The target is a type-4 uracil-DNA glycosylase from Sphaerobacteraceae, or possibly one domain of it. Enzymes of this family remove uracil from DNA. The binding site is an arginine-rich surface of helices and loops, and the binder is an antibody Fv.

Target: MVKDEEIAARSRRMEQIRRAMLAAPEFATYCNEKRPVFGEGALTADLVLIGEAPGGCEERLGHPFVGPAGQVLTEALAQAGIDREDLWITNVVKCRPTMEGVGGRLRNRTPTPAEVEWFRPWLLRELDVIDPRAIVCLGATAGSAVLHRALRITRERGIWFDGPNGLPTLVTYHPAYLLRRTQDRDDRFGEFIDDLRTAGERAAVVSTD

Starting design: VH: QVQLQQSGPGLVKPSGTLSLTCAVSGASINPYYIWSWVRQSPGRGLEWIGGIRASGSTNYSPSLKSRVTMSVDQPKNQFSLHLTSVTAADTAVYYCARENDTDDYWGQGTLVTVSS VL: DIQLTQSPSSLSVSVGDRVTITCRASQADADSLAWYQQKPGKAPKLLLYAGDMLQSGVPSRFSGSGSGTDFTLTISSLQPEDFATYYCQHRGDKNFFGGGTKVEIK

The predicted pose of the binder on its target:
């Protein structure tokens, strides 16, 4: 049983990581001068979900997975029998990666390998604080950051890997992929739910009632 | 801006070794991509030769596996192809590339001719 | 080994035509299929991945479909810049290309 003292200790460790990150000389460069979005949830979570990076909604509201992709994730978690509030949810890259689009408007882009490499050690320290039973990587960017190798997500989803310090790691789709896909979306959404359920069962966070 | 600059001899004698190097600029050779070689000839079209990860782990085309080696030089930010025992059938445009699940980027190609 | 058979090997078409190119794989794996466009003297350019996912910057007139072992690339209304050779590819830990389909002006 985790005591209130353990929760308080984990909270202090998490704040130390965040302060150190913000104070790092390279932070402004790798954060693209943006407002960071940190991981959140239960500090004693047995399952951690790791996405790629914040989007526009996440940056504006200050929370991970609160935009359209976050709605897909929330629906899939509910169907998998997982209470989102029991989880720790985070991204590899803490700051919205953007590019200039048509008309000078900012658009989301995939993080660069340099951005991922810079944020990776901070993510690994975050995982050490939570100390979960398992993790799920949402998409190829998150999976390749955690596993430190290139992935073919459509072929390698639903497979268990030995993650950092032997931590069981499952990779699956990023929810944004499910928004963009025009064919077989119901089948891909079903696979997404099944992957989340499999990880939830491994971490003992799926409701049996 | 990422650039893949190829170098190596454009002419190789039969039974010799074809050796090409791809120099990467604008990015590092990193674990997040597979670093690969593809060739193209009029009679055979596009043929994937193989790929190497930043770790040095390789996968080669089954048809070329016995004659192919690849390597990564992380300090020089380069990766290389060696194809031994070449014949005229190995005459092709050779491309280096980096690839991941949703993206790839190709060098501009090098014609290598196998001729006496 | 994955074998990919493209058909037809060439097409003679006009601007505005609907173009359909077929790729048959020796094994069912729709989510591993990609499509490339290549113009003379240039490296191939990725158009579609995972069977039907458009690469960034690729016009919406390009689409992919297929199930089992049969896959298609469709250009809904051919534009002058679309005259090129098109290749399908099976992407995995090893990659395999189709033989190509040359799309030429009529």
């Amino acid at each position: 049983m985790v005591k209130d003292e353990e929760i308080a200790a984990r909270s202090r460790r998490m704040e130390q990581i965040r302060r150190a990150m913000l104070a790092a000389p390279e932070f402004a460069t790798y954060c693209n001068e943006k407002r960071p979005v940190f991981g959140e949830g239960a500090l004693t979570a047995d399952l951690v979900l790791i996405g790629e990076a914040p989007g526009g909604c996440e940056e504006r509201l200050g929370h991970p997975f609160v935009g359209p992709a976050g709605q897909v994730l929330t629906e899939a978690l509910a169907q998998a029998g997982i209470d989102r509030e029991d989880l720790w949810i985070t991204n590899v890259v803490k700051c919205r990666p953007t590019m200039e689009g048509v008309g000078g408007r900012l658009r989301n882009r995939t993080p660069t390998p340099a951005e991922v490499e810079w944020f990776r050690p901070w993510l690994l320290r975050e995982l050490d604080v939570i100390d979960p039973r398992a993790i799920v990587c949402l998409g190829a960017t998150a999976g390749s950051a955690v596993l430190h190798r290139a992935l073919r997500i459509t072929r390698e989803r639903g497979i268990w890997f030995d993650g950092p310090n032997g931590l069981p790691t499952l990779v699956t789709y990023h929810p944004a992929y499910l928004l963009r896909r025009t064919q077989d979306r119901d089948d891909r959404f079903g696979e997404f739910i099944d992957d989340l359920r499999t990880a939830g069962e491994r971490a003992a966070v799926v409701s049996t009632d | 801006q990422v650039q893949l600059q190829q170098s190596g001899p454009g002419l190789v004698k039969p039974s010799g070794t074809l050796s090409l190097t791809c120099a990467v600029s604008g990015a590092s050779i990193n674990p997040y991509y597979i670093w690969s070689w593809v060739r193209q000839s009029p009679g055979r079209g596009l043929e994937w030769i193989g790929g190497i990860r930043a770790s040095g782990s390789t996968n080669y085309s089954p048809s070329l596996k016995s004659r192919v080696t690849m390597s990564v030089d992380q300090p020089k930010n380069q990766f290389s192809l060696h194809l031994t025992s070449v014949t005229a059938a190995d005459t092709a445009v050779y491309y280096c590339a980096r690839e991941n699940d949703t993206d790839d980027y190709w060098g501009q190609g090098t014609l290598v001719t196998v001729s006496s | 080994d994955i074998q990919l058979t493209q058909s037809p090997s060439s097409l003679s078409v006009s601007v505005g035509d609907r173009v359909t190119i077929t790729c048959r794989a020796s094994q069912a794996d729709a989510d591993s299929l990609a499509w490339y466009q290549q113009k003379p003297g240039k490296a191939p350019k990725l158009l579609l991945y995972a069977g039907d996912m458009l690469q960034s910057g690729v016009p919406s007139r390009f689409s992919g479909s297929g199930s089992g072992t049969d896959f298609t690339l469709t250009i809904s209304s051919l534009q002058p810049e679309d005259f090129a050779t098109y290749y399908c590819q099976h992407r995995g830990d090893k990659n395999f290309f189709g033989g190509g389909t040359k799309v030429e002006i009529k």

All structures and binding outcomes here come from computation, not measurement. H: and L: mark the binder's heavy and light chains, and unprefixed residues belong to the target. Numbering runs sequentially along each chain. Each candidate is compared with the parent, the best design so far.

## Candidate 1

Q: What does H:Asn30→Thr + L:Ser32→Ala + L:Lys94→Ile do? H:Asn30 rests against Pro113, L:Ser32 hydrogen-bonds to Arg155, and L:Lys94 has no lasting target contact.

A: The predicted effect is strongly negative, and the starting design remains the parent. No reliable binding pose emerges, so the three substitutions cannot be judged separately.

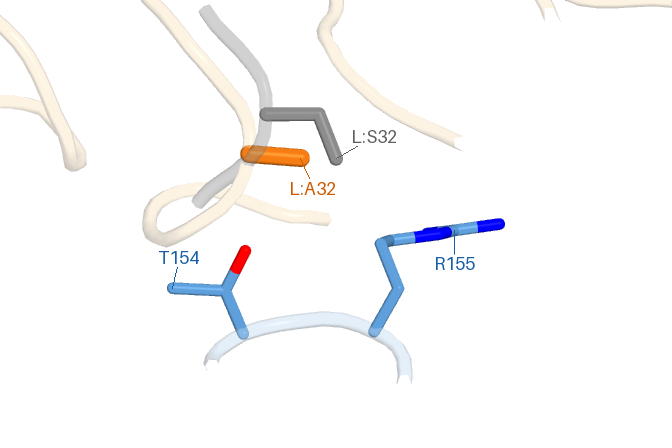
L:Ser32→Ala near Thr154 and Arg155, with the old side chain gray, the new one orange and target residues blue. These views use one predicted model apiece and draw its polar contacts as dashes; the discussion ignores those that don't recur across predictions.

## Candidate 2

Q: How does H:Asn30→Thr + L:Gly51→Ala fare? The asparagine in CDR-H1 touches Pro113, while the CDR-L2 glycine makes no consistent contact.

A: The pair is predicted to be damaging and is dropped. Neither new residue holds a target contact, although L:His90 gains a hydrogen bond to Arg155. Threonine branches close to the backbone and may fit Pro113 less well.

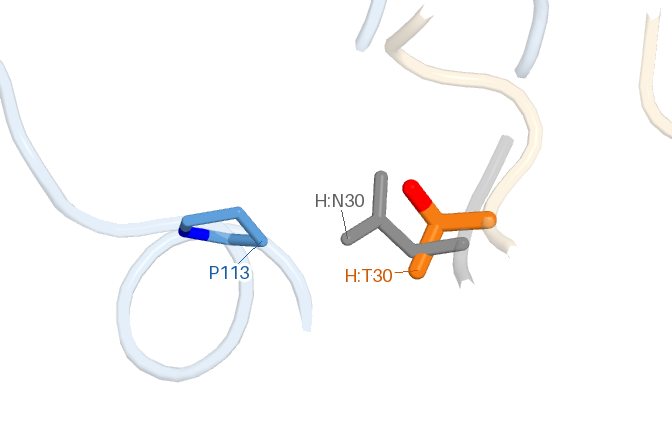
H:Asn30→Thr beside Pro113.

## Candidate 3

Q: What follows from H:Tyr33→Asn + L:Asp29→Ser + L:Ser32→Thr? H:Tyr33 lies against Pro113. Both light-chain residues engage Arg155, the aspartate by a salt bridge and the serine by a hydrogen bond.

A: The predicted effect is very negative, so the parent stays. The binder's placement becomes uncertain. Losing both an aromatic surface and the charge opposite Arg155 is a plausible cause.

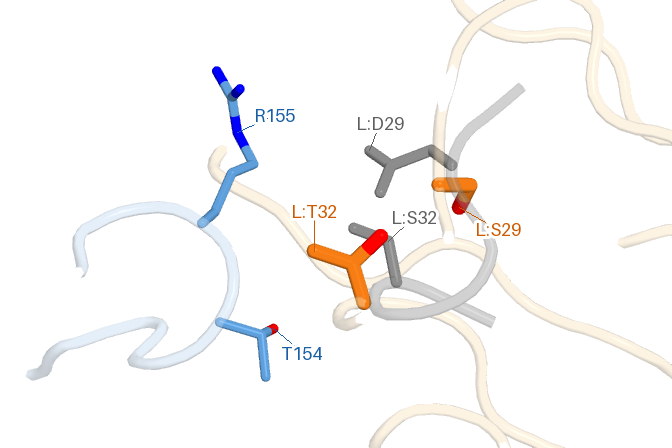
L:Ser32→Thr + L:Asp29→Ser near Thr154 and Arg155.

## Candidate 4

Q: What about H:Tyr33→Pro + H:Glu99→Tyr? The tyrosine contacts Pro113, and the CDR-H3 glutamate forms a salt bridge with Arg152.

A: This is predicted to be highly damaging and is discarded. The model finds no dependable pose. Tyrosine cannot balance the arginine's charge, and proline may distort CDR-H1.

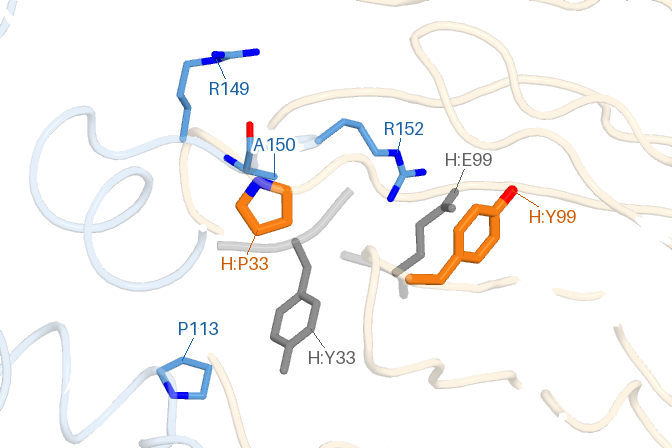
H:Tyr33→Pro + H:Glu99→Tyr, overlaid on the parent's pose, with Pro113, Arg149, Ala150 and Arg152.

## Candidate 5

Q: How does the interface respond to H:Tyr32→Leu + H:Ile34→Val? H:Tyr32 nestles among Pro113, Val116, Glu117, Ser144 and His148, and hydrogen-bonds to Glu117. H:Ile34 touches Ala150.

A: The parent is kept, as the predicted effect is sharply negative. No convincing complex forms. Both replacements are hydrophobic but smaller, which probably leaves gaps, and leucine has no hydroxyl for Glu117.

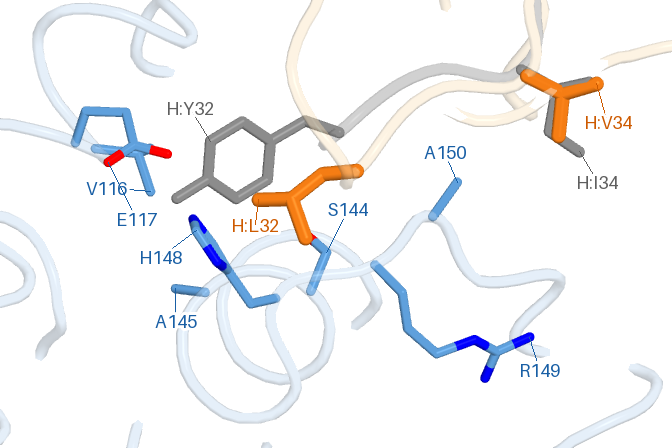
H:Tyr32→Leu + H:Ile34→Val, overlaid on the parent's pose, near Val116, Glu117, His148 and Ala150.

## Candidate 6

Q: What happens with H:Tyr32→Thr + L:Asp29→Ser + L:Ala50→Gly? The tyrosine fills the patch around Glu117, the aspartate pairs with Arg155, and the alanine grazes Thr154.

A: The set is predicted to be severely damaging and goes no further. Its pose is unresolved. Threonine has a hydroxyl but likely lacks tyrosine's reach, and the charge facing Arg155 disappears too.

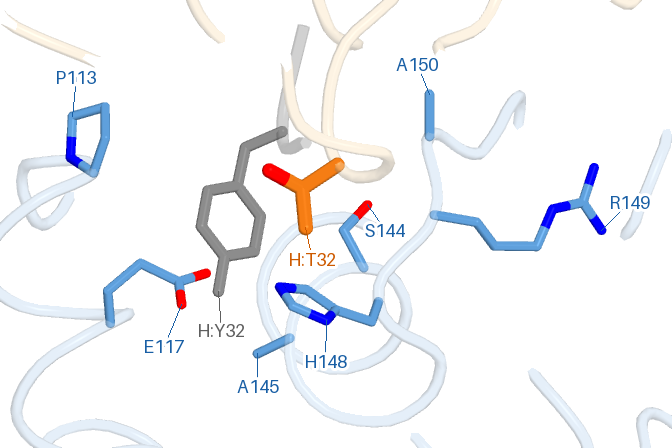
H:Tyr32→Thr near Pro113, Glu117, Ser144 and His148.

## Candidate 7

Q: Where does H:Pro31→Ile + H:Tyr32→Phe + L:Ser32→Ala lead? H:Pro31 leans on His148 and shares a backbone hydrogen bond with Ala150. H:Tyr32 bonds to Glu117, and L:Ser32 to Arg155.

A: The predicted effect is strongly negative, leaving the parent unchanged. The binder has no well-defined position. Phenylalanine keeps the ring without the hydroxyl, but removing proline could also loosen the loop, so the hydroxyl's importance is not established.

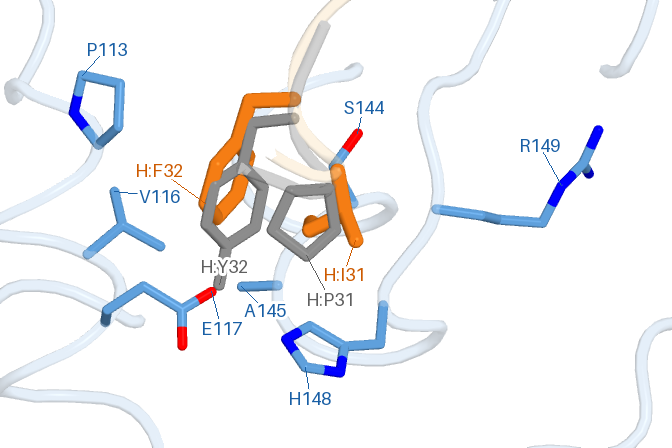
H:Tyr32→Phe + H:Pro31→Ile near Pro113, Val116, Glu117 and His148.

## Candidate 8

Q: What comes of H:Tyr33→Pro + H:Asp101→Ser + L:Gly92→Asn? H:Tyr33 meets Pro113. H:Asp101 sits against Arg152 and Ile153 and hydrogen-bonds to the latter's backbone, while the backbone of L:Gly92 bonds to Arg152.

A: The trio is predicted to be very damaging and is set aside. No trustworthy pose remains. Serine may be too short to reach Ile153, and either of the other substitutions could reshape a contacting loop.

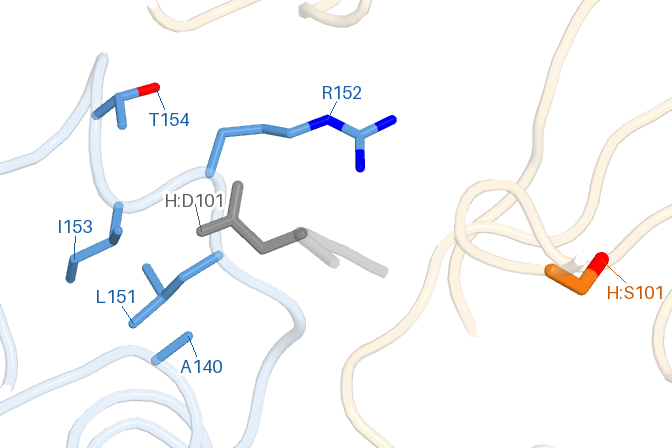
H:Asp101→Ser, overlaid on the parent's pose, beside Arg152, Ile153 and Thr154.

## Candidate 9

Q: How does H:Asn100→Tyr + L:Met53→Leu + L:Gly92→Ser turn out? H:Asn100 and L:Gly92 both hydrogen-bond to Arg152 through their backbones, and L:Met53 lies on Tyr177.

A: With a heavily negative predicted effect, it does not replace the parent. The docking is uncertain. Backbone bonds depend on loop shape, which a bulky tyrosine or the loss of a flexible glycine might disturb.

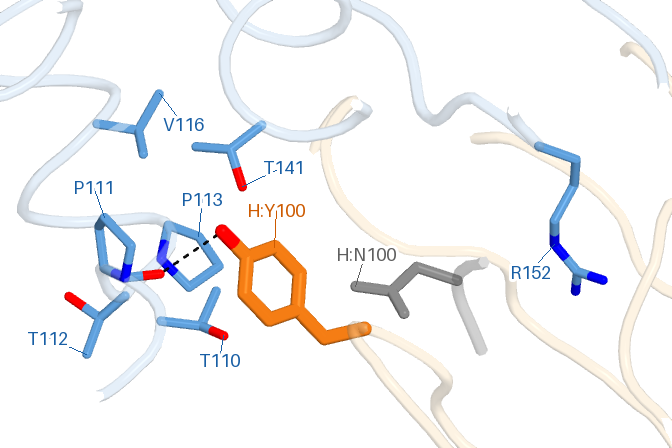
H:Asn100→Tyr near Pro113, Val116, Thr141 and Arg152.

## Candidate 10

Q: What is the effect of H:Tyr32→Leu + H:Arg53→Lys + L:Asp31→Glu? H:Tyr32 occupies the Glu117 patch. H:Arg53 bonds to the Ala150 backbone, close to the like-charged Arg149. L:Asp31 contacts Thr154, including through a backbone hydrogen bond, and forms a salt bridge with Arg188.

A: It is predicted to be badly damaging, and the parent stands. No clear pose is found. Charges are preserved, which suggests a problem of shape or hydrogen bonding, perhaps the missing tyrosine again.

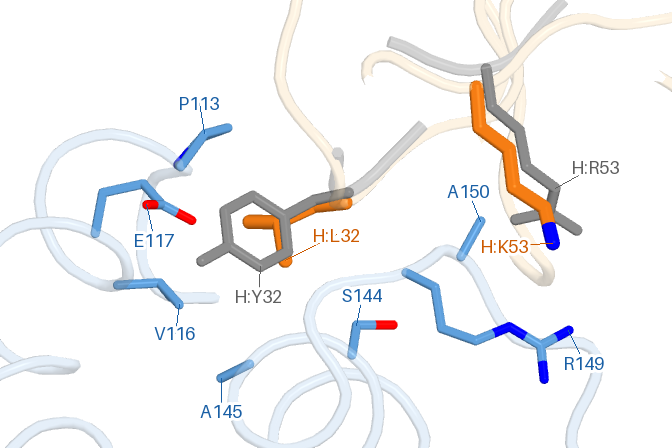
H:Tyr32→Leu + H:Arg53→Lys near Val116, Glu117, Arg149 and Ala150.

## Candidate 11

Q: What does H:Tyr32→Arg + L:Tyr49→Ile + L:Asn95→Ser bring? H:Tyr32 is embedded beside Glu117, whereas the framework residue L:Tyr49 only brushes Arg180, and L:Asn95 only brushes Arg152.

A: The predicted effect is steeply negative, and the candidate is dropped. It lacks a credible pose. Arginine could in principle pair with Glu117, but probably replaces the ring poorly and adds positive charge near an arginine-rich surface.

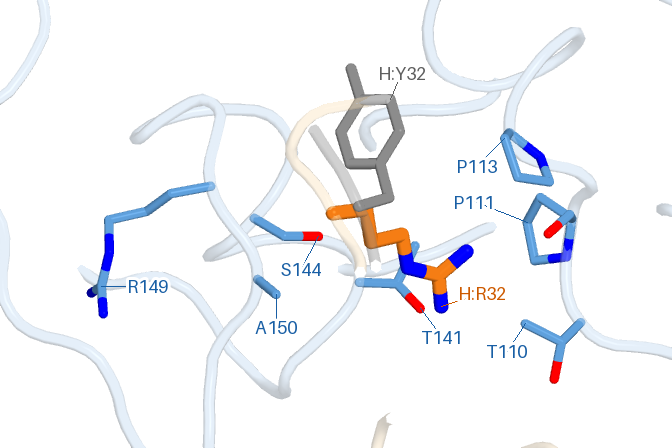
H:Tyr32→Arg, overlaid on the parent's pose, near Pro113, Ser144, Arg149 and Ala150.

## Candidate 12

Q: How about H:Asn30→Val + H:Asp101→Asn + L:Tyr49→Trp? H:Asn30 contacts Pro113, H:Asp101 engages Arg152 and the Ile153 backbone, and L:Tyr49 skims Arg180.

A: These are predicted to be deeply damaging, so none is retained. The complex cannot be modelled with confidence. Asparagine resembles aspartate in size but lacks its charge, which may matter beside Arg152. The valine or the larger tryptophan could also be responsible.

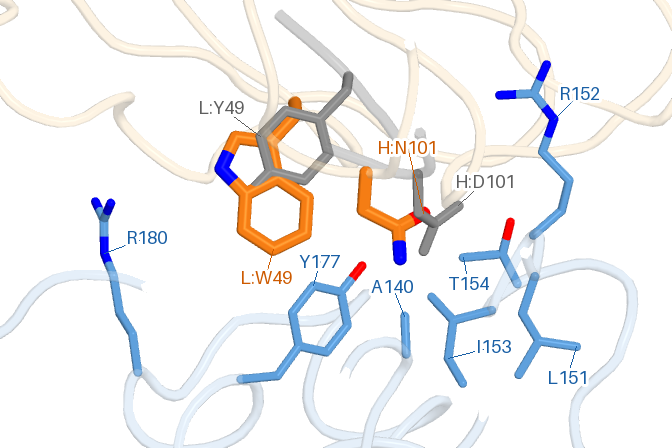
H:Asp101→Asn + L:Tyr49→Trp near Arg152, Ile153, Tyr177 and Arg180.

## Candidate 13

Q: What results from H:Asn100→Thr + L:Gly51→Ala + L:Asp93→Thr? The backbone of H:Asn100 bonds to Arg152, and neither light-chain residue has a persistent contact.

A: The predicted effect is positive, and all three carry into a new parent. H:Thr100 keeps the backbone bond, L:Ala51 stays off the target, and L:Thr93 lightly touches Arg155. Elsewhere, H:Arg53 settles against Arg149, and L:Asp31 gains hydrogen bonds to Tyr173 and Tyr177.

The benefit may come from subtle loop repositioning, though no single substitution can be credited. The presence of L:Ala51 here also makes H:Thr30 the likelier liability in candidate 2.

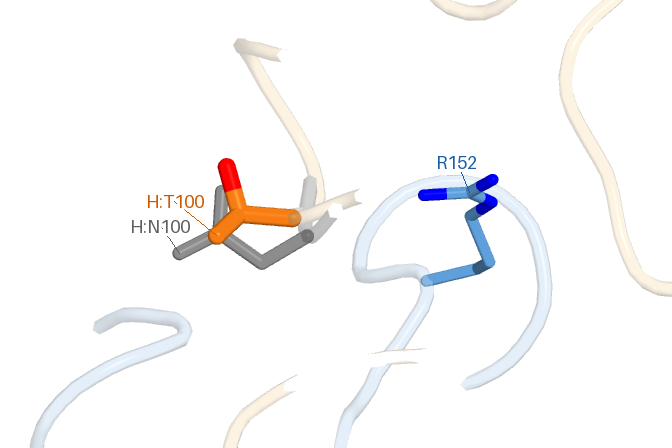
H:Asn100→Thr beside Arg152.

## Candidate 14

Q: What does L:Ser32→Ala + L:Lys94→Ile do to this parent? L:Ser32 now hydrogen-bonds to Thr154, and L:Lys94 still has no regular contact.

A: The pair is predicted to be highly advantageous, and this candidate becomes the parent. L:Ala32 only grazes Thr154, and L:Ile94 makes no lasting contact. L:Asp31 loses its packing on Thr154 and its bond to Tyr173, but leaves the like-charged Glu191 and gains a salt bridge with Arg181. The backbone of L:Ala50 also bonds to Arg181.

Removing the serine hydroxyl may let CDR-L1 shift, and removing lysine trims positive charge near a positive site. Both substitutions appeared in candidate 1, so the opposite outcome there could reflect H:Thr30, the different parent, or both.

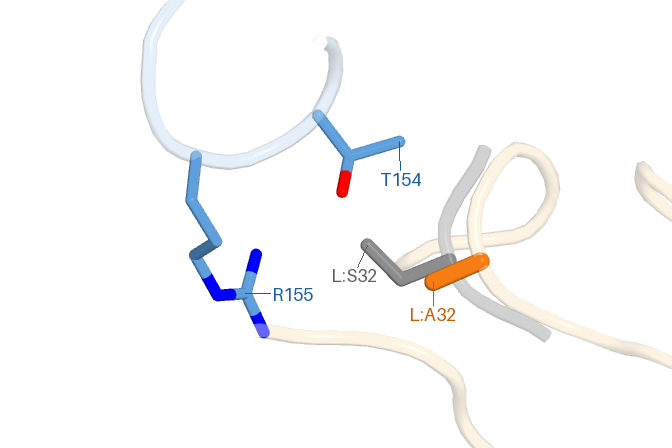
L:Ser32→Ala near Thr154 and Arg155.

## The final design

Candidate 14 is the best overall, with a confidently modelled interface and a large predicted improvement over the start. It carries H:Asn100→Thr + L:Ser32→Ala + L:Gly51→Ala + L:Asp93→Thr + L:Lys94→Ile.

Final design: VH: QVQLQQSGPGLVKPSGTLSLTCAVSGASINPYYIWSWVRQSPGRGLEWIGGIRASGSTNYSPSLKSRVTMSVDQPKNQFSLHLTSVTAADTAVYYCARETDTDDYWGQGTLVTVSS VL: DIQLTQSPSSLSVSVGDRVTITCRASQADADALAWYQQKPGKAPKLLLYAADMLQSGVPSRFSGSGSGTDFTLTISSLQPEDFATYYCQHRGTINFFGGGTKVEIK

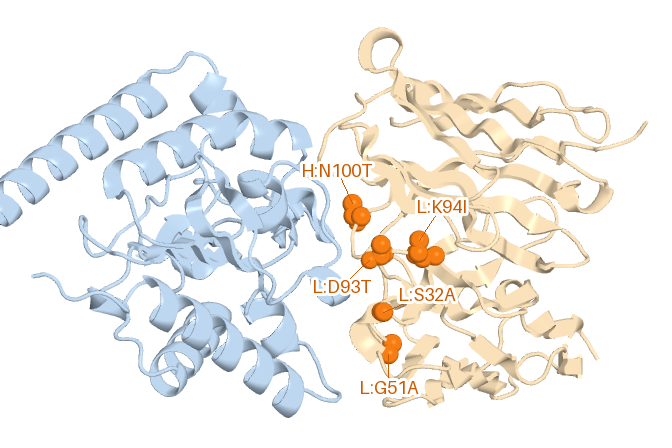
The final complex, with the target pale blue, the binder pale orange and side chains that differ from the start as orange spheres.

## What this target wants

The predictions favor an intact CDR-H1 against the surface from Pro113 to Ala150: H:Asn30, a rigid H:Pro31, aromatic H:Tyr32 and H:Tyr33, and hydrophobic H:Ile34. H:Tyr32 offers both a ring for packing and a hydroxyl for Glu117. Every candidate replacing it fares far worse in the models, though always alongside other substitutions.

They also favor acidic side chains facing the arginines: H:Glu99 and H:Asp101 at Arg152, L:Asp29 at Arg155, and L:Asp31 at Arg181 and Arg188. Compact residues, H:Thr100 and L:Gly92, suit the backbone bonds to Arg152. L:Ala50 and the flexible, nonpolar L:Met53 cover Tyr177, while polar L:Asp52 and L:His90 bond to Thr182 and Arg155.

The computed results argue against shrinking the CDR-H1 tyrosines, branching at H:Asn30, neutralizing the contacting acids or crowding the loops around Arg152. The predicted gains come from modest changes that leave these contacts in place and appear to help neighboring residues find better partners.